# Shaping a minibinder against a MaoC dehydratase-like protein

Target, a MaoC dehydratase-like protein from Nocardiaceae: MTTSLAELSPDLAGRELPGDHTTVTEYESRIADHALLRPSDDRTQAHSLWFLVIALRGMGISVEELCTLAHKRPQDTLLFGTCEIEQRHPLEVGSTYRTTATITDTGRRTTRDGSVLDSVTVVVTVFDDTERDMGSVESVYLFKRGRE

Starting binder, 68 residues: MRIRARVDRPLTPREAIRRLREARARDGPDSEETIAYQVLILQHLFAGPRGDPGDDPSVRDLYRLLYS

Structure prediction before any mutation:
Amino acid sequence: MTTSLAELSPDLAGRELPGDHTTVTEYESRIADHALLRPSDDRTQAHSLWFLVIALRGMGISVEELCTLAHKRPQDTLLFGTCEIEQRHPLEVGSTYRTTATITDTGRRTTRDGSVLDSVTVVVTVFDDTERDMGSVESVYLFKRGRE
Amino acid sequence: MRIRARVDRPLTPREAIRRLREARARDGPDSEETIAYQVLILQHLFAGPRGDPGDDPSVRDLYRLLYS
């Protein structure tokens, strides 16, 4: 039976995603530093916003696959909500980091205009090659449900 | 250290770079608005295949604008 609105699967919260390994390459680090107007830098340490890049790549699934898990329909709109980074240690250029990723929460609310807004919260945790916890990123992905 | 950002879309790469420069000059490198534009620029640069900006024309345009 098809409902008039997409519905999140009840088992999404708590679901572990595959995770991944991400290397902070010197090439991409130079691009990022330039883009971020990094004025004077320790060329051995990556910009702190590399946690965001690692989290974007470190779920082990694509944004399209995340949309599929959230049952996004063509009339629905993906919106990026908040992103919170907790850095515990600096990241090093040239290093490879292992990530774990979990959907930690889901939700549904109705906006002021009567639209349904679904949320999927993903936490990516970043580990170095000695399994030290380098930090984590909490990202809230929003799905504004469109009308049939 | 905690960084919080809200991501707004869409902006062209040129407009995002311009707004980053303005926000940084006005509010400093650690302001919420500066960080939000930095996040937006990184999403433009790294939205493509893993670790490879490759042949994506919109990523190449942003890279070219940043180095021109």
């Amino acid at each position: 039976m098809t409902t008039s609105l997409a519905e999140l699967s009840p088992d999404l919260a708590g679901r572990e995603l595959p995770g991944d390994h991400t290397t902070v390459t010197e090439y991409e680090s130079r691009i990022a530093d330039h883009a971020l107007l990094r004025p004077s830098d320790d060329r051995t340490q990556a910009h702190s916003l590399w946690f965001l890049v690692i989290a974007l790549r470190g779920m082990g699934i694509s944004v399209e696959e995340l949309c599929t898990l959230a049952h996004k329909r063509p009339q629905d709109t993906l919106l990026f909500g908040t992103c919170e980074i907790e850095q515990r240690h600096p990241l090093e250029v040239g290093s490879t980091y292992r990530t774990t990723a979990t959907i930690t929460d889901t939700g549904r609310r109705t906006t002021r205009d009567g639209s349904v807004l679904d949320s999927v919260t993903v936490v990516v945790t970043v580990f170095d090659d000695t399994e030290r916890d380098m930090g984590s990123v909490e990202s809230v992905y929003l799905f504004k449900r469109g009308r049939e | 250290m905690r960084i919080r950002a809200r991501v707004d879309r869409p902006l062209t790469p040129r407009e995002a770079i311009r707004r980053l420069r303005e926000a940084r000059a006005r509010d400093g490198p650690d302001s919420e608005e500066t960080i939000a534009y930095q996040v937006l620029i990184l999403q433009h640069l790294f939205a493509g295949p893993r670790g490879d900006p490759g042949d994506d024309p919109s990523v190449r345009d942003l890279y070219r604008l940043l180095y021109s």

The site has two parts. One is a target strand running through Phe80 to Gln87, which pairs with the binder's N-terminal strand. The other is a largely helical surface that includes target Ile31, Leu36, Leu49 and Val53, and receives the binder's three helices.

All structures here are computer models, and the effects on binding are predictions drawn from them, not measurements. Each variant is compared with its parent, the best design up to that point.

## The central helix and its surroundings

V39M, in the binder's second helix, improves the modelled interface. Val39 rests against target Leu49 and Leu52; methionine keeps both contacts and also reaches Cys83 on the target strand. Its longer, flexible side chain probably fills the space between helix and strand more completely. Binder Asp8 also gains a backbone hydrogen bond to target Phe80. This variant becomes the parent.

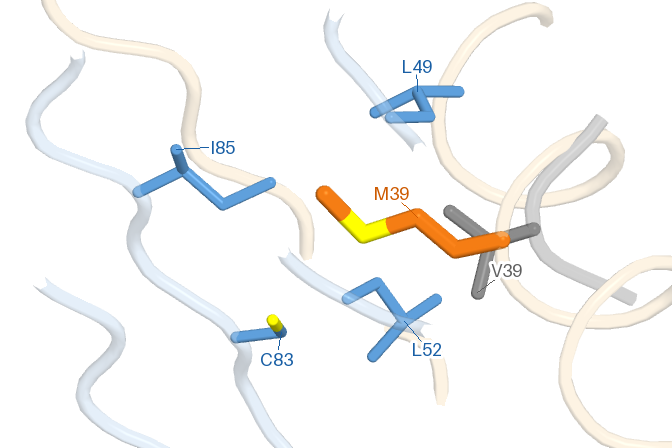
V39M with target Leu49, Leu52, Cys83 and Ile85, showing the old side chain in gray, the new one in orange and target residues in blue. Throughout, dashed lines are the polar contacts of just the one model drawn; only those that persist from model to model count as bonds in the text.

M1S/L45K gives a far poorer predicted binder. At the start of the binder strand, serine preserves the backbone hydrogen bond to target Gln87 but loses methionine's packing against it. In the second helix, Leu45 lies against target Ile31, whereas lysine finds no stable partner, and the binder shifts position. A charged side chain plausibly suits this nonpolar spot badly, though either mutation could be responsible.

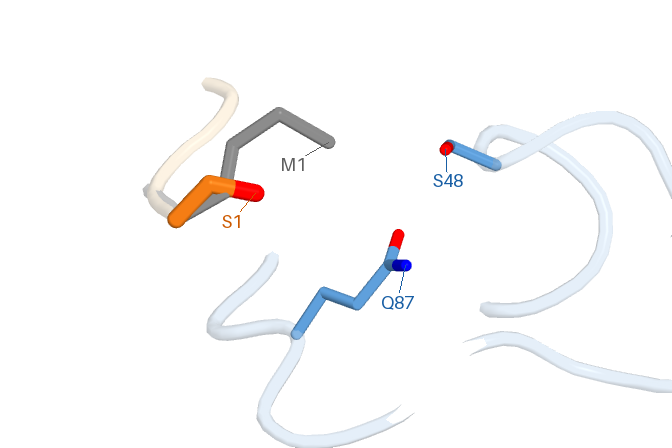
M1S with target Ser48 and Gln87.

With R6I/L20V/Q43T, the modelled interface deteriorates. Ile6 removes a positive charge from the binder strand near target Arg109, but gives up close packing on Thr82. Val20, in the first helix, only grazes target Leu37, and Thr43, in the second, scarcely reaches the Leu52, Leu56 and Phe80 that glutamine lies against. All three replacements are shorter and branched at the β-carbon, so lost reach is a reasonable shared explanation.

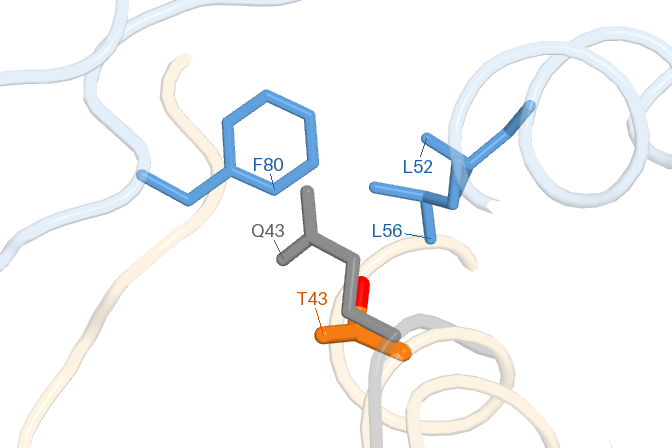
Q43T with target Leu52, Leu56 and Phe80.

L20Y/Q38N/L66H is less likely to bind, by the model. Tyr20 maintains the contact with target Leu37. In the second helix, Asn38 still touches target Leu36 but loses glutamine's hydrogen bond to that backbone and its contact with Leu49. In the third helix, Leu66 packs on target His34 and Ala35 and makes a backbone hydrogen bond to His34; histidine merely brushes Ala35. Binder residues 7 and 8 also lose backbone bonds to the target strand, so the cost is hard to assign.

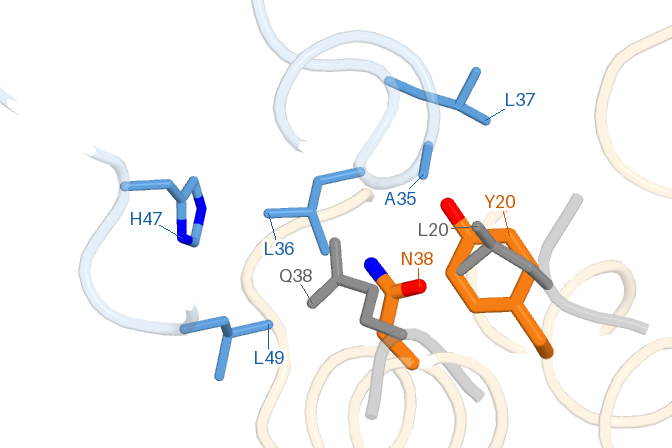
Q38N and L20Y with target Ala35, Leu36, Leu37, His47 and Leu49.

F46I makes the binder far less likely to bind, by the model. Phe46, in the second helix, spans target Glu28, Ala32, Val53 and Arg57. With isoleucine, no reliable bound arrangement emerges. Hydrophobicity alone appears insufficient: a compact, branched group probably cannot cover the surface that the flat ring does.

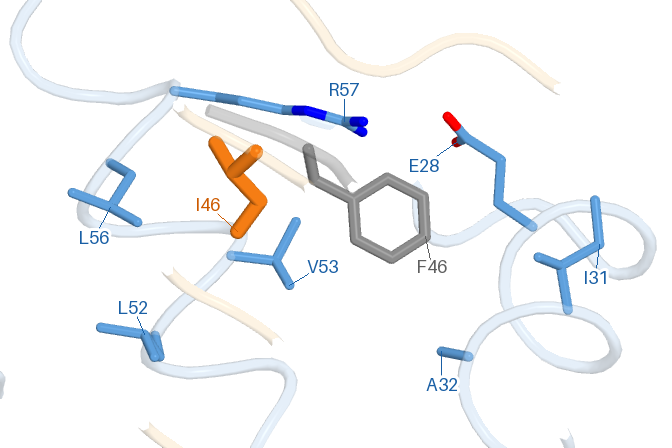
F46I with target Glu28, Ile31, Ala32, Val53, Leu56 and Arg57.

## The paired strand and the helical core

R4K leaves the modelled interface essentially unchanged. Both residues lie along target Glu84 from the binder strand, and both are long and positively charged, which may make them interchangeable here. The parent keeps arginine.

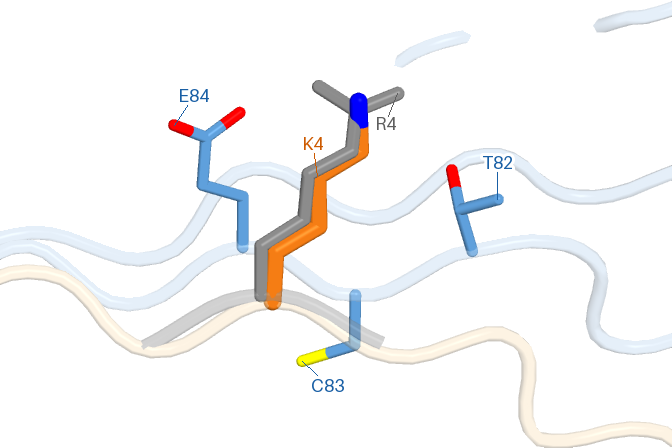
R4K with target Thr82, Cys83 and Glu84.

The single mutation L42F yields a much poorer predicted binder, for which the model cannot settle on a placement. Leu42 projects from the second helix into a pocket formed by target Ala32, Leu36, Leu49, Leu52 and Val53. The likely problem is that a larger, rigid ring does not fit so enclosed a space.

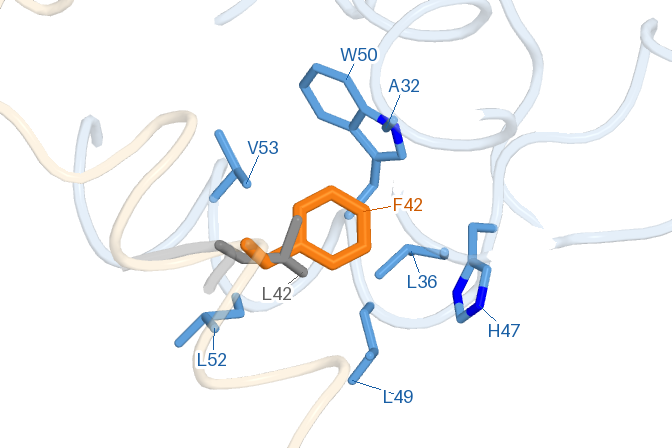
L42F with target Ala32, Leu36, Leu49, Trp50, Leu52 and Val53.

R2H/R6L/Y67R lowers the predicted likelihood of binding. On the binder strand, Arg2 forms salt bridges with target Glu84 and Glu86; the shorter, mostly neutral histidine forms neither. Leu6 loses arginine's packing on target Thr82, and Arg67, near the C-terminus, loses tyrosine's faint contact with target Arg30 and Ile31. The missing salt bridges are a plausible cause, although this variant does not isolate them.

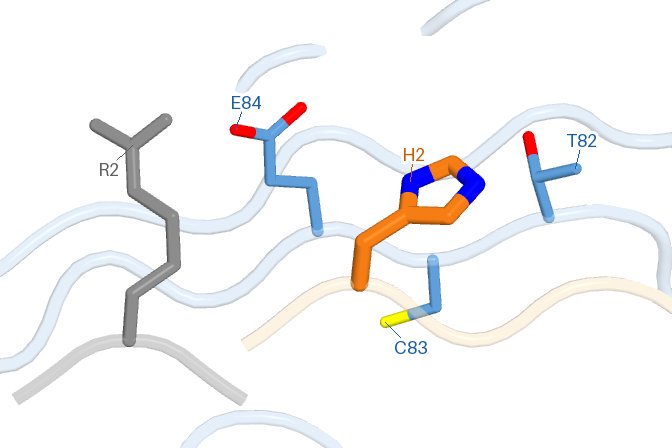
R2H with target Thr82, Cys83 and Glu84, the old binder superimposed on the new pose.

The modelled interface deteriorates with I3V. Valine retains the strand's backbone hydrogen bonding to target Ile85 but no longer reaches Leu49. Isoleucine's extra carbon seems to matter because it links the paired strand to the target's hydrophobic helical surface.

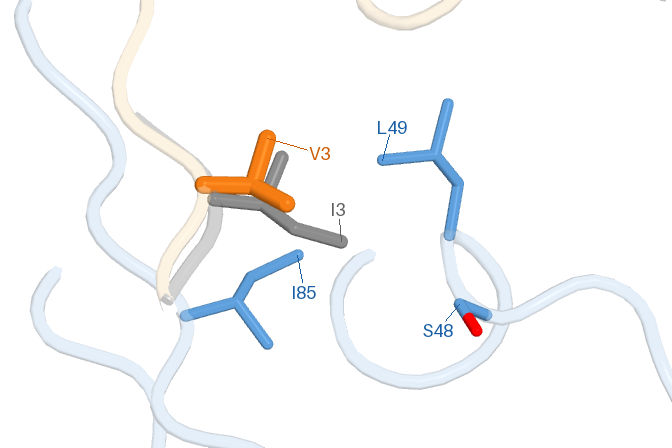
I3V with target Ser48, Leu49 and Ile85.

F46M/L66F is a far poorer predicted binder. Of the target residues covered by Phe46, methionine retains only Val53. Phe66 still packs on target His34 and Ala35 but loses the backbone hydrogen bond to His34. Given the F46I result, removing the ring at position 46 is the stronger suspect.

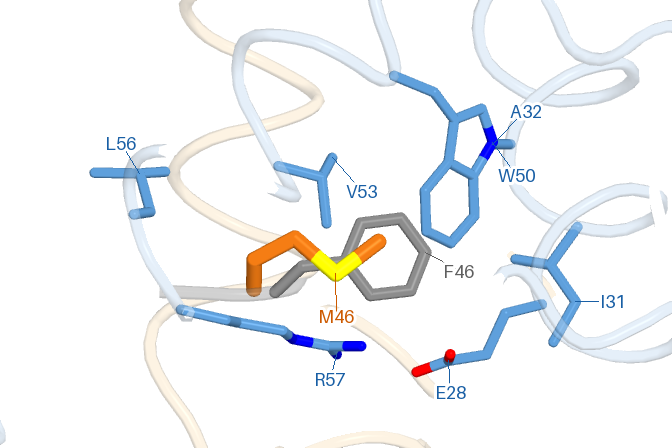
F46M with target Glu28, Ile31, Ala32, Val53, Leu56 and Arg57.

## The loop after the strand and the flanking helices

With D8E/Q43F/L66G, the modelled interface improves greatly. In the loop after the binder strand, Glu8 keeps the backbone bond to target Phe80, adds one to Gly81 and packs against Gly81 and Leu142. Phe43 contacts target Leu56, Leu78 and Phe80, trading Leu52 for Leu78 and placing a nonpolar ring where a polar amide stood.

Gly66 gives up packing on target His34 and Ala35, and its backbone bonds to Arg30 instead. Binder Tyr63 now meets target Tyr27, suggesting that the third helix resettles. No one mutation can take the credit, and all three pass into the new parent.

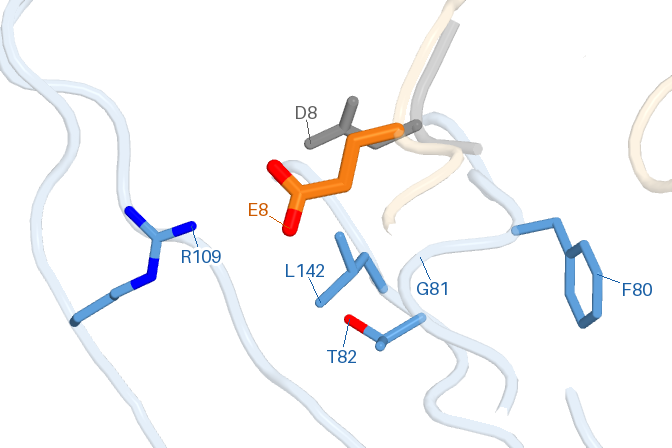
D8E with target Phe80, Gly81, Thr82, Arg109 and Leu142.

F46M/Y63M is much less likely to bind, by the model. Met46 touches target Ala32 and Val53 and makes a backbone hydrogen bond to Arg57, but lacks the ring's packing on Glu28 and Arg57. In the third helix, Met63 loses tyrosine's hold on target Tyr27 and Ile31. Both losses may count, and the result again fits a preference for phenylalanine at position 46.

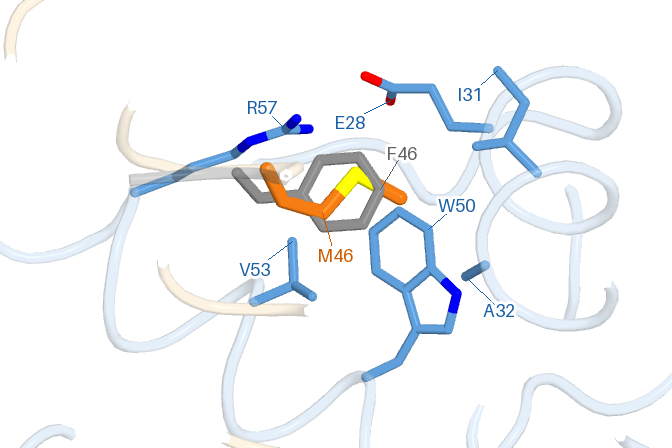
F46M with target Glu28, Ile31, Ala32, Trp50, Val53 and Arg57.

P10E/Q38A produces a better predicted binder. Loop residue Pro10 hardly contacts target Leu79, whereas glutamate packs against it and forms a salt bridge with Lys144. Ala38 keeps a contact with target Leu36 while surrendering the hydrogen bond and the Leu49 contact. The new charge pair may drive the gain, though alanine's preference for helices could also contribute. Since Asn38 loses the same contacts, their loss alone probably does not explain that earlier decline. Both mutations are carried forward.

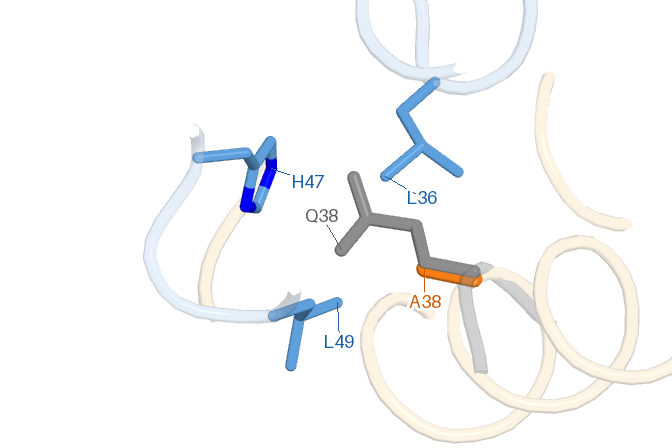
Q38A with target Leu36, His47 and Leu49.

L65G makes a poorer predicted binder. Leu65, in the third helix, lies against target His34, and glycine makes no lasting contact. Binder Leu62 also loses its packing on target Ala35. With glycine already at position 66, a second one may loosen the helix as well as remove a useful side chain.

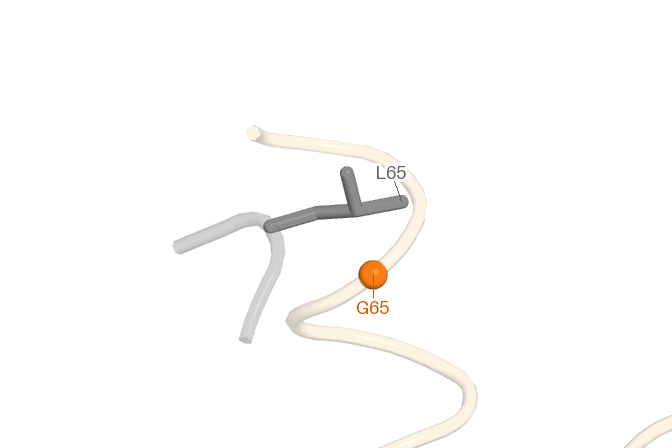
L65G, with the old binder superimposed on the new pose and no target residue near enough to draw.

After R24H, the design is about as likely to bind, by the model. This first-helix position still packs on target Leu37 but loses its hydrogen bond to that residue's backbone. The bond may contribute little, or small shifts in neighboring contacts may offset its loss. The parent is retained.

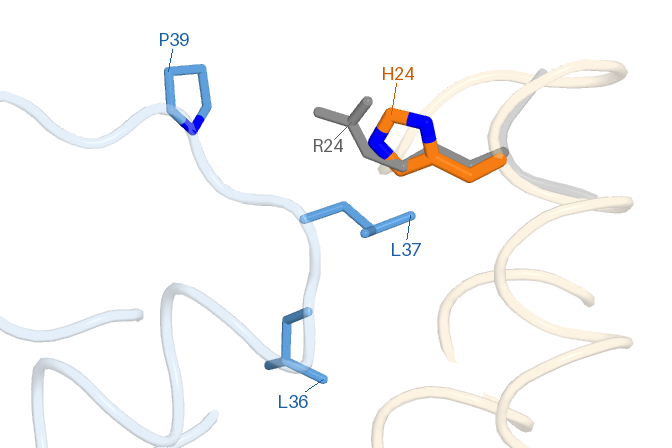
R24H with target Leu36, Leu37 and Pro39.

I3L/V7P causes the modelled interface to deteriorate. Leu3 preserves both the target Leu49 contact and the backbone bonding to Ile85. Just past the binder strand, Pro7 packs on target Phe80 and Thr82 but loses valine's backbone hydrogen bond to Gly81. Proline has no amide hydrogen to donate, which makes it the likelier cause, although an effect of leucine cannot be excluded.

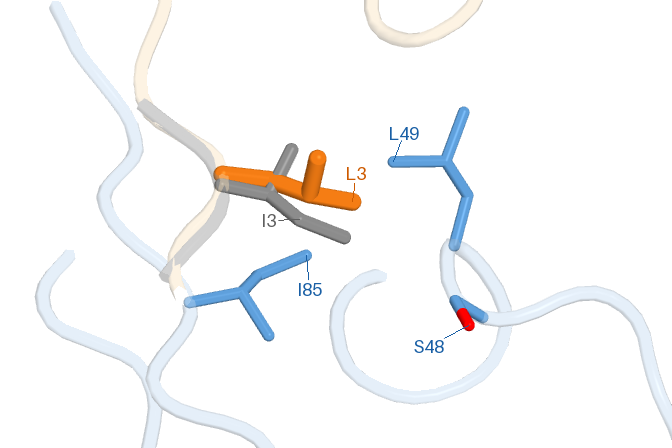
I3L with target Ser48, Leu49 and Ile85.

## What the target asks of a binder

The best design carries D8E/P10E/Q38A/V39M/Q43F/L66G. It is a far better predicted binder than the starting sequence, and its interface is modelled with confidence.

Final sequence: MRIRARVERELTPREAIRRLREARARDGPDSEETIAYAMLILFHLFAGPRGDPGDDPSVRDLYRLGYS

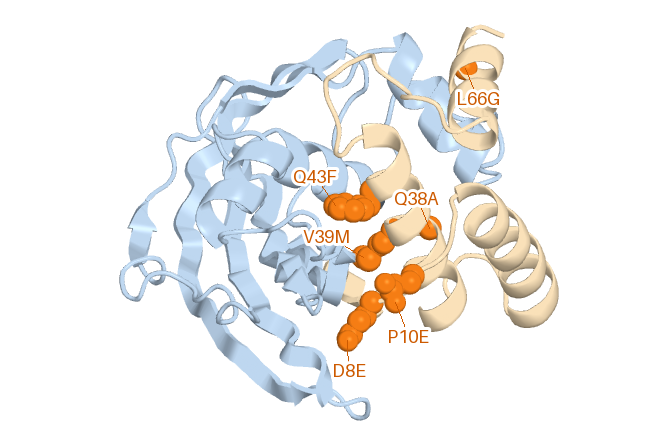
The final complex, with the target in pale blue, the binder in pale orange and side chains that differ from the start as orange spheres.

The predictions favor a closely fitted hydrophobic face on the binder's second helix. Leu42 suits the enclosed pocket, Phe46 covers the broad surface around target Val53, and Met39 reaches target Cys83. Ile3 on the strand and Leu65 on the third helix add packing against target Leu49 and His34. Leu45, Phe43 and Tyr63 extend this surface, although their support comes only from combined mutations.

Along the target strand, the models favor unbroken backbone pairing through binder residue 8, accompanied by complementary charges. Binder positions 2 and 4 carry positive side chains beside target Glu84 and Glu86, while Glu8 and Glu10 pair with target Arg109 and Lys144 in the final model. There is some latitude, since lysine is tolerated at position 4 and histidine at 24.

The predictions argue most clearly against phenylalanine at binder position 42, loss of the ring at 46, valine at 3 and glycine at 65. More tentatively, they discourage a charge at 45, histidine at 2 and proline at 7.